Side-chain substitutions in an antibody Fv modelled against a bacterial DUF4258 domain-containing protein

The target, a bacterial DUF4258 domain-containing protein, has the sequence: MVKRKSLRPAKEPNLMQKIRVALASGDYLDTVHASERQAERNITAPEYEYVLKHGWHEASKDRLDESYDAWNYAIRGRTLEQRELRVIVSFDPAGLLIITVIDLEVA

The starting design is an antibody Fv with heavy and light variable domains: VH: QVQLVQSGAEMKKPGASVKVSCKASGYTFTNYQIHWVRQAPGQGLEWMGWINPRNGGTNYAQKFQDWVTMTRDTSINTAYMELRLRSDDTAVYYCARLIYEDFRRILDDWGQGTLVTVSS VL: DIQMTQSPSFLSASVGDRVTITCRASQGISNYLAWYQQKPGKAPKLLIYAAKSLERGVPSRFGGSGSGTEFTLTISSLQPEDFATYYCQQVYSSPYTFGPGTKVEIK

Backbone model:
Amino acid sequence: MVKRKSLRPAKEPNLMQKIRVALASGDYLDTVHASERQAERNITAPEYEYVLKHGWHEASKDRLDESYDAWNYAIRGRTLEQRELRVIVSFDPAGLLIITVIDLEVA
Amino acid sequence: QVQLVQSGAEMKKPGASVKVSCKASGYTFTNYQIHWVRQAPGQGLEWMGWINPRNGGTNYAQKFQDWVTMTRDTSINTAYMELRLRSDDTAVYYCARLIYEDFRRILDDWGQGTLVTVSS
Amino acid sequence: DIQMTQSPSFLSASVGDRVTITCRASQGISNYLAWYQQKPGKAPKLLIYAAKSLERGVPSRFGGSGSGTEFTLTISSLQPEDFATYYCQQVYSSPYTFGPGTKVEIK
Repeated sequence: MVKRKSLRPAKEPNLMQKIRVALASGDYLDTVHASERQAERNITAPEYEYVLKHGWHEASKDRLDESYDAWNYAIRGRTLEQRELRVIVSFDPAGLLIITVIDLEVA
Repeated sequence: QVQLVQSGAEMKKPGASVKVSCKASGYTFTNYQIHWVRQAPGQGLEWMGWINPRNGGTNYAQKFQDWVTMTRDTSINTAYMELRLRSDDTAVYYCARLIYEDFRRILDDWGQGTLVTVSS
Repeated sequence: DIQMTQSPSFLSASVGDRVTITCRASQGISNYLAWYQQKPGKAPKLLIYAAKSLERGVPSRFGGSGSGTEFTLTISSLQPEDFATYYCQQVYSSPYTFGPGTKVEIK
């Protein structure tokens, strides 16, 4: 056998609730990459947190990162200032990770 | 030029509290958890807990749950660890920054340590 | 809680020797393991993350291997500056426990 095929990891059940619990407890991290991109794009943590809290799971934009065997989930919504964002999140065994934040109104 | 600079050594009696500070510079303080790790003389490293400076959320090892309080002041980029002391709490107390890079969580930058001596 | 053990607790070796230190986890932690070097009076210094990846600036004589529950740190040719205590740490789940340490002394 060249390789024993493992099944694709299951997506997180109750994704939005898990995200909200992590935000409330502080048990989440921005990756170094995400922090740099937020600074470059002038996106603040309150802005993307509002979208994670009040937006919706844009499931068609979810992507499996096969190199790391983990789902990247897309959460979409508008900030209070009506800025439309897509927040990409993932999980490792220790919890929620903010992978990147995309401003959908920038060409 | 990430730096974590801790407050100086303390001498205390059992039953007192100590509050160790950890001042961060060279990065955005609210983006990363601060972890606290201690080391009794001649002993190994013992993980105590973390604080998320963004919202003040904490997670403590069960051993410390009723004894430690971790706080922060984001206006001066400083994390604090306060411990209600018992006679066996003599140790060097370290703060360290947790980052996520190359798809792993790592404690990449450490403070210089603060010796807390508890003597009756 | 995940218990971490190390062996040996102590070793004495000559400059140029190959040194191997073992770390074991009480449950599977995949590759979520870090190795630290600590010299007397100093904070720990990260050597290896993700079980086998060298931190920037770490000499290539250091190597890590393993996954799951058993991990090794190897120093291929011991140098005088490698006289230190070495710790493993699991970063799989909170509490992020350390191994008890291995003290390396030069003969």

The site centres on a target loop from Gly26 to Thr31, flanked by helical residues including Leu23, Ala24 and Val32. It extends to a helix bearing Ala45, Tyr48 and Glu49, to Tyr68, and to the segment from Asp92 to Leu97. Binder residues carry the prefix H: or L: for the heavy or light chain and are numbered sequentially along each, while target residues have no prefix. All structures and outcomes here are computational predictions, with no laboratory measurement behind them. Each step is built on and compared with the reference, the best design so far, which is initially the starting design.

Step 1, H:N55D+H:F103N, sharply decreases predicted affinity. In CDR-H2, H:Asn55 hydrogen-bonds to the backbone of Leu23 and Ala24, whereas aspartate bonds to that of Gly26 instead. A carboxylate cannot donate hydrogen bonds as an amide does, which may explain the switch. In CDR-H3, H:Asn103 still touches Tyr68 and adds a hydrogen bond to it, but lacks the broad face of phenylalanine. Either substitution could be responsible.

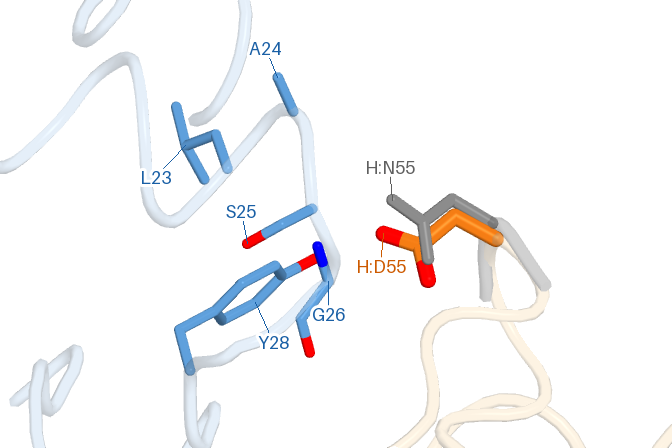
H:N55D beside target Leu23, Ala24 and Gly26, with the old side chain in gray, the new one in orange and target residues in blue. Each close-up shows one of several predicted models, with close polar atoms joined by dashes; only those that persist from model to model count as bonds in the text.

Step 2, H:N55H+H:F103R, is predicted to strengthen binding, and the pair enters the reference. H:His55 keeps both backbone hydrogen bonds while its ring gains contact with Ser25 and Gly26. H:Arg103 lies against Tyr68 as phenylalanine did and also forms a salt bridge with Asp65. Both add to existing interactions, so neither can be credited alone.

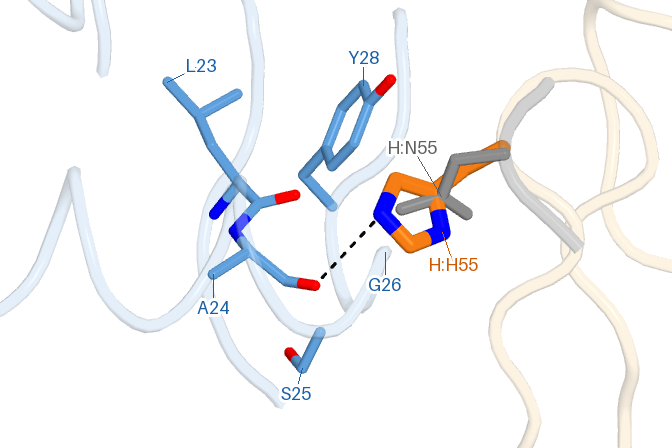
H:N55H with target residues Leu23 to Gly26.

In step 3, H:R105Q, the predicted effect is strongly negative. H:Arg105 in CDR-H3 pairs its charge with Asp92 and rests on Leu29 and Ala94. Glutamine retains the Ala94 contact but offers Asp92 only a neutral hydrogen bond and no longer reaches Leu29. The lost salt bridge is a likely cause, although H:His55 also loses its bond to Leu23.

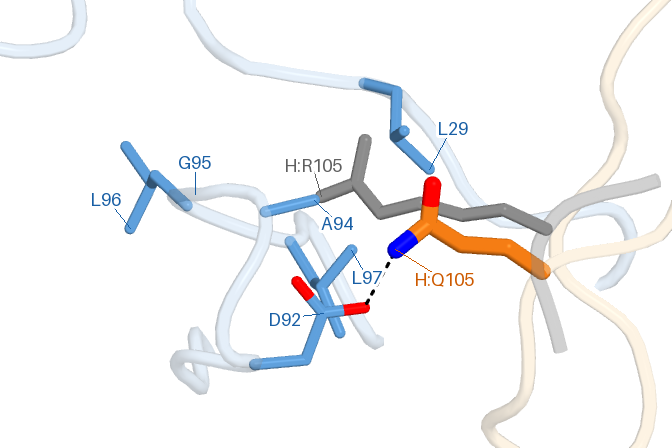
H:R105Q near target Leu29, Asp92 and Ala94.

With H:R103I in step 4, predicted affinity decreases substantially. Isoleucine touches Tyr68 but cannot pair with Asp65, and its short, branched shape may cover the tyrosine less well than arginine or phenylalanine. H:His55 also trades its Leu23 and Ala24 bonds for Tyr28 and Glu49, so the cost may not be purely local.

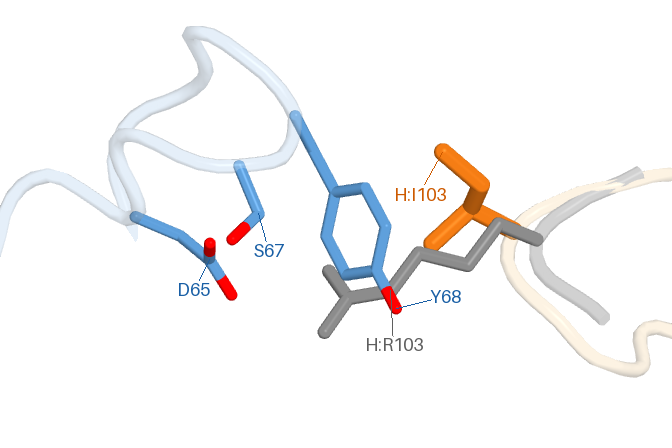
H:R103I facing target Asp65 and Tyr68.

Step 5, H:H55R, underperforms badly in silico. Arginine gains a salt bridge with Glu49, but it comes close to the like charge of Lys53 and gives up every contact histidine made from Leu23 to Gly26. A compact hydrogen-bond donor seems to suit this stretch of backbone better than a long, charged one.

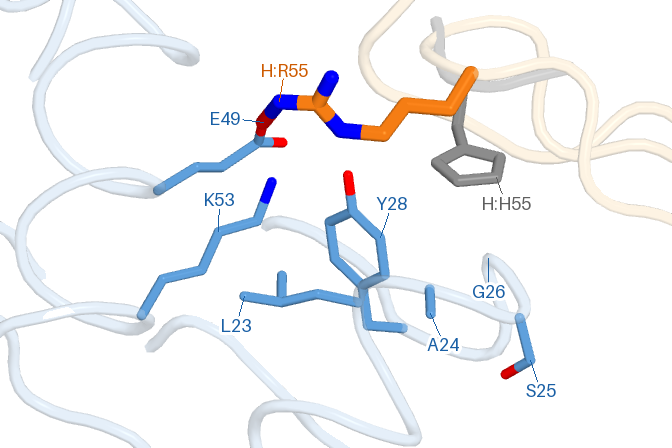
H:H55R with target Leu23, Ala24, Glu49 and Lys53.

The predicted effect of step 6, H:I99L, is negative. Isoleucine and leucine at this CDR-H3 position both touch Val32, and H:Gln33 even gains contact with Leu29. The contacts do not explain the decline.

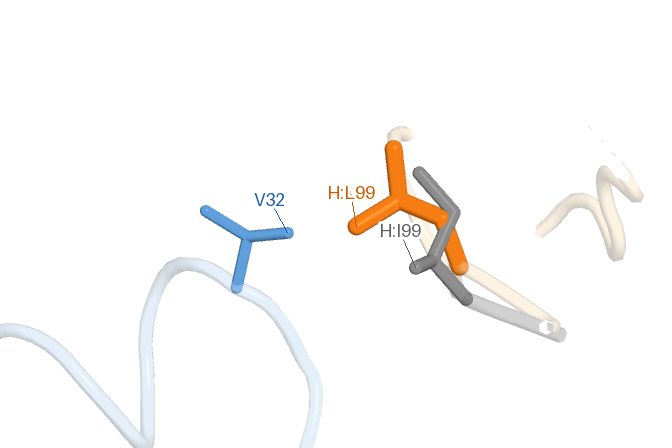
H:I99L next to target Val32.

Step 7, H:Y100L+H:R105G, is predicted to weaken binding greatly. H:Tyr100 lies across Leu29, Thr31 and Leu97, and its backbone hydrogen-bonds to that of Val32. Leucine loses Leu97 and moves the backbone bond to Ala34, while glycine leaves position 105 without the Asp92 salt bridge or any stable contact. The Fv shifts on the target, suggesting that one or both original side chains help hold it in place.

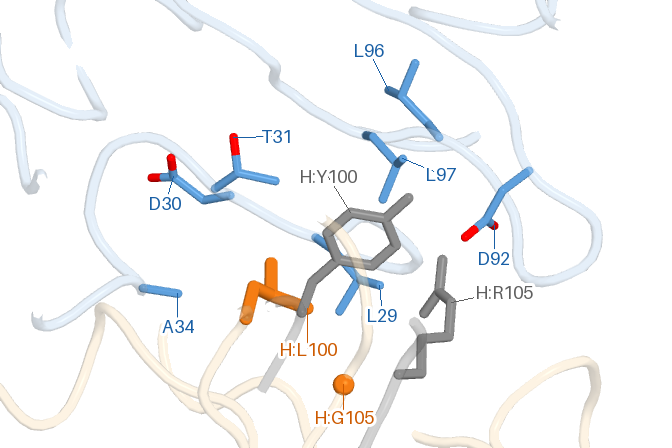
H:Y100L+H:R105G among target Leu29, Thr31, Ala34, Asp92 and Leu97.

For step 8, H:R54F+H:R105N, predicted affinity decreases steeply. In the reference, H:Arg54 of CDR-H2 forms a salt bridge with Asp30, a hydrogen bond with Tyr48 and a contact with Ala45, while H:Arg105 engages Asp92. The variant cannot be placed reliably on the target, so its contacts are unknown. Removing two positive charges that face aspartates is a plausible cause.

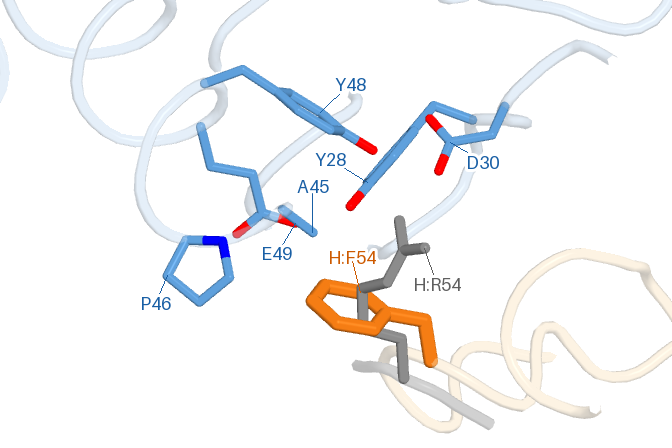
H:R54F with target Asp30, Ala45 and Tyr48.

Step 9, H:N52T, has a large negative predicted effect. Threonine preserves the hydrogen bond from H:Asn52 to the Gly26 backbone, though it no longer nestles against that residue. Nearby, H:His55 leaves Leu23, Ala24 and Ser25 for Tyr28, which suggests that the asparagine helps position its CDR-H2 neighbour.

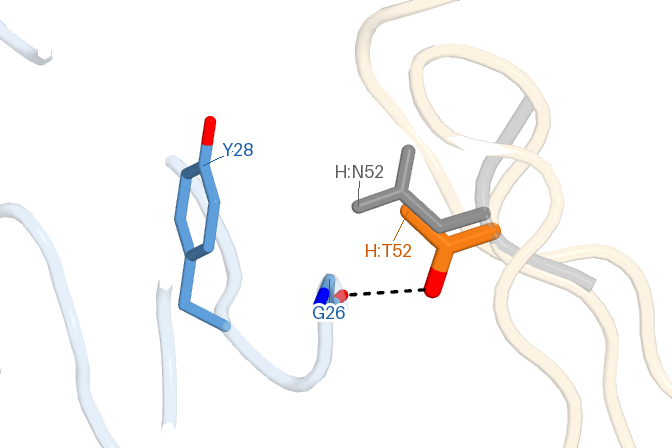
H:N52T beside target Gly26 and Tyr28.

H:I99F, in step 10, underperforms the reference in silico. Phenylalanine loses the contact with Val32 and finds no lasting replacement, and the backbone bond between H:Tyr100 and Val32 disappears. The ring may be too bulky for this space.

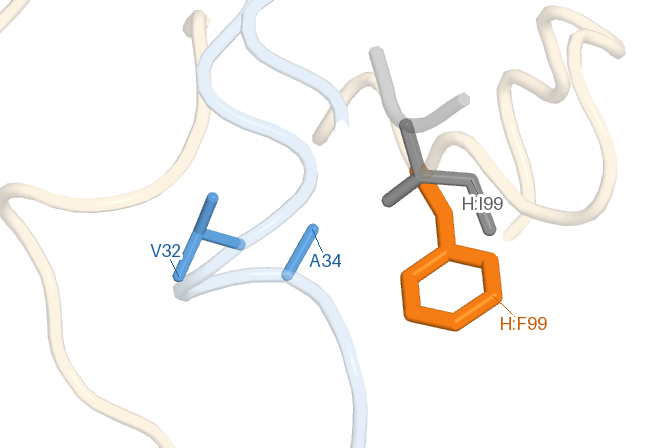
H:I99F near target Val32 and Ala34.

Step 11, H:N52G, is predicted to weaken binding markedly. Without a side chain, the position loses both its hydrogen bond and its contact with Gly26. H:His55 again turns from Leu23 and Ala24 toward Tyr28, supporting the inference that H:Asn52 organizes the loop.

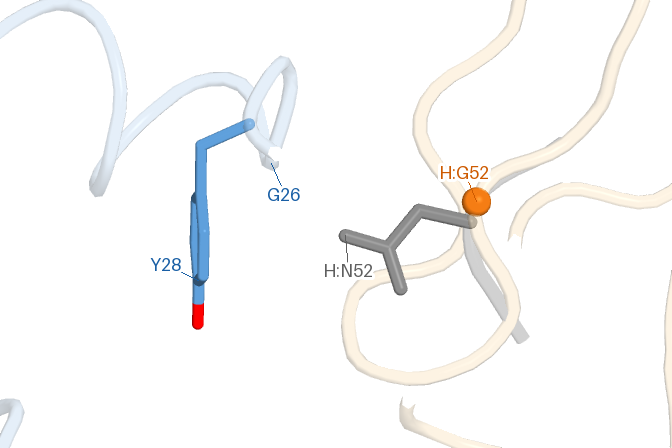
H:N52G with target Gly26 and Tyr28.

In step 12, L:Y32W decreases predicted affinity. The CDR-L1 tyrosine rests on Pro93, and tryptophan keeps that contact while extending to Asp92. The contacts give no clear reason for the loss, but they show that touching more of the target need not help.

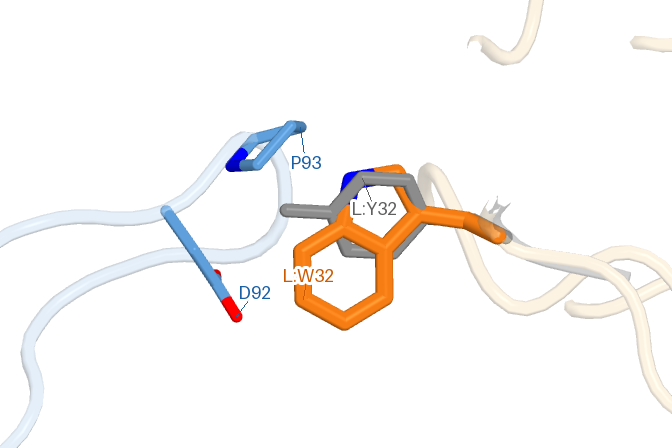
L:Y32W against target Asp92 and Pro93.

Step 13, H:G57R, falls far below the reference in silico. H:Gly57 in CDR-H2 only grazes Ser25, whereas arginine presses on Ser25 and Gly26. H:His55 loses both backbone bonds and H:Asn52 its close fit to Gly26, so the added bulk probably displaces more useful interactions.

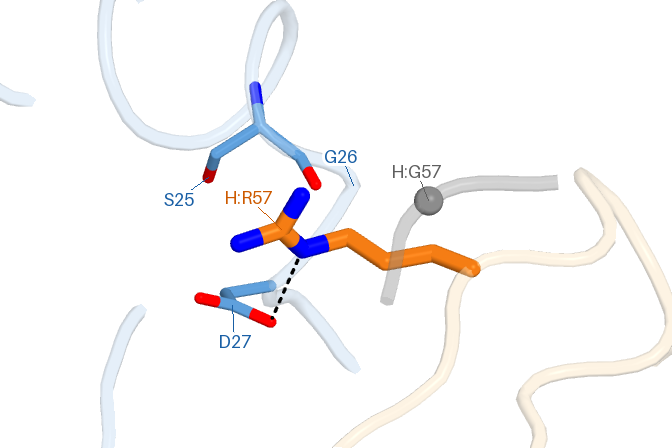
H:G57R alongside target Ser25, Gly26 and Asp27.

The predicted effect of H:I99W in step 14 is strongly negative. Tryptophan touches Ala34 in place of Val32. As with phenylalanine, H:Tyr100 loses its backbone bond to Val32, and H:Asn31 also loses its hydrogen bond to Ser35. Large rings here appear to disturb the fit of the neighbouring residues.

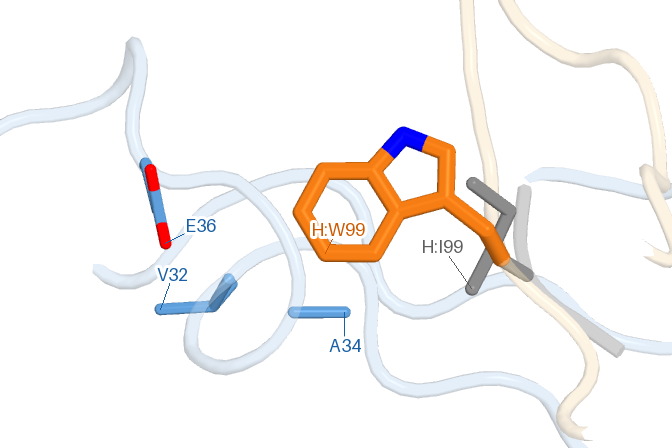
H:I99W with target Val32, Ala34 and Glu36.

Step 15, H:H55Q+H:R103F, leaves predicted affinity essentially unchanged, and the reference is retained. Glutamine maintains the Leu23 and Ala24 backbone bonds and the Gly26 contact, losing only Ser25. Phenylalanine stays on Tyr68 without the Asp65 salt bridge. That bridge therefore seems dispensable in this combination, although the two substitutions could be offsetting each other.

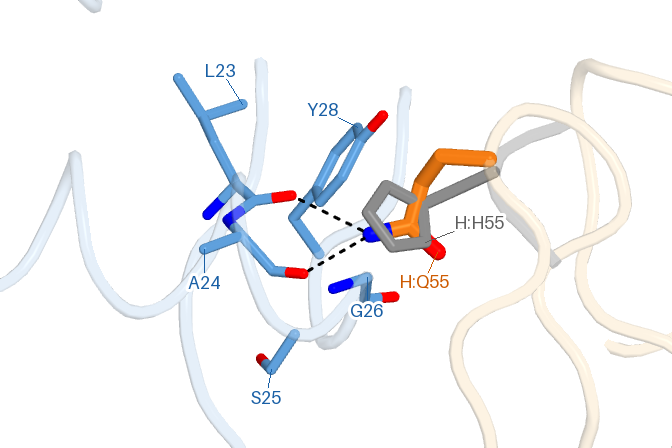
H:H55Q facing target Leu23, Ala24 and Gly26.

Step 16, H:W50H+H:H55W, is predicted to weaken binding considerably. H:Trp50 in CDR-H2 covers Gly26 and Asp27, whereas the smaller histidine just brushes Asp27. H:Trp55 abandons the Leu23 and Ala24 backbone to contact and hydrogen-bond with Tyr28. Both changes loosen the hold around Gly26, and their shares cannot be separated.

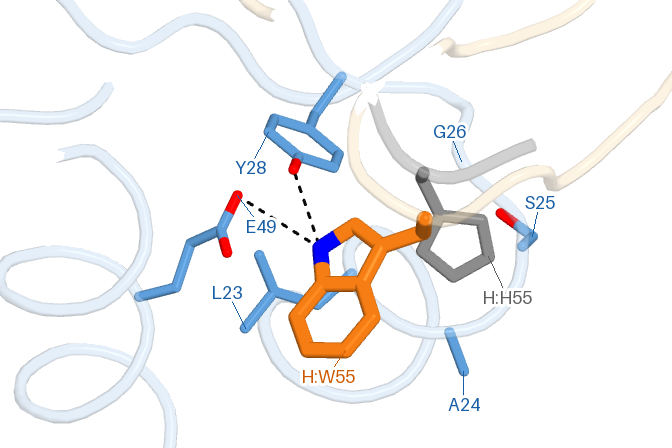
H:H55W near target Leu23, Ala24 and Tyr28.

With H:Y32S in step 17, predicted affinity increases, and this variant becomes the reference. The CDR-H1 tyrosine lay against Val32, while serine makes only a glancing contact with Leu29. H:Glu101 now meets Val32, so removing the ring may give CDR-H3 room to settle. H:Asn52 loses its close fit to Gly26 but keeps the hydrogen bond.

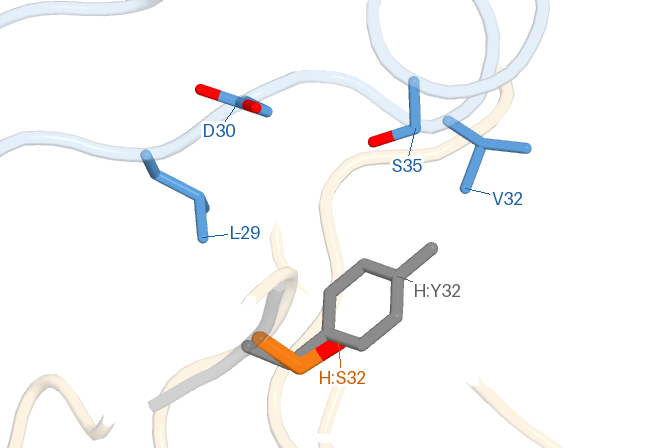
H:Y32S with target Leu29, Val32 and Ser35.

Step 18, L:Y96F, outperforms the reference in silico and is carried forward. The CDR-L3 tyrosine is by now only marginally in contact with Ala94, whereas phenylalanine sits against it. Dropping the hydroxyl probably allows a closer, nonpolar fit to the alanine methyl group. The gain comes even though H:Arg105 loses contact with Leu29.

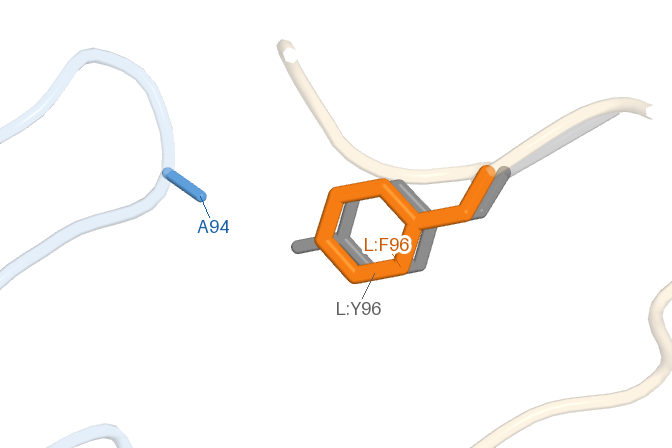
L:Y96F beside target Ala94.

The best design overall combines H:Y32S+H:N55H+H:F103R+L:Y96F. Its interface is modelled with confidence, and its predicted affinity is far above that of the starting design. Its sequence is: VH: QVQLVQSGAEMKKPGASVKVSCKASGYTFTNSQIHWVRQAPGQGLEWMGWINPRHGGTNYAQKFQDWVTMTRDTSINTAYMELRLRSDDTAVYYCARLIYEDRRRILDDWGQGTLVTVSS VL: DIQMTQSPSFLSASVGDRVTITCRASQGISNYLAWYQQKPGKAPKLLIYAAKSLERGVPSRFGGSGSGTEFTLTISSLQPEDFATYYCQQVYSSPFTFGPGTKVEIK

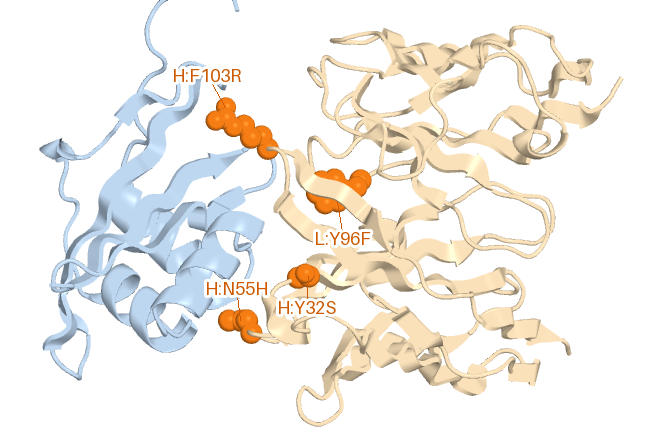
The whole final complex, with the target in pale blue, the binder in pale orange and the side chains that differ from the start as orange spheres.

Taken together, the predictions favor a binder that satisfies the exposed backbone of Leu23, Ala24 and Gly26. This calls for a modestly sized hydrogen-bond donor such as histidine or glutamine at H:55, supported by H:Asn52, with glycine leaving space at H:57. They also favor arginines facing the target's aspartates: H:Arg105 at Asp92 and, with less direct evidence, H:Arg54 at Asp30. Position H:103 appears to need a long or flat side chain against Tyr68, such as arginine or phenylalanine.

Elsewhere the predictions favor shape over size: H:Ile99 on Val32, serine at H:32, L:Tyr32 on Pro93 and L:Phe96 on Ala94. H:Tyr100 over Leu29, Thr31 and Leu97 and H:Trp50 on Asp27 seem worth keeping, though each is replaced only as part of a pair. The changes to avoid are aromatic rings at H:99, arginine at H:55 or H:57, loss of the charge at H:105, and substitutions that draw H:55 away from the target backbone, even when they create new contacts.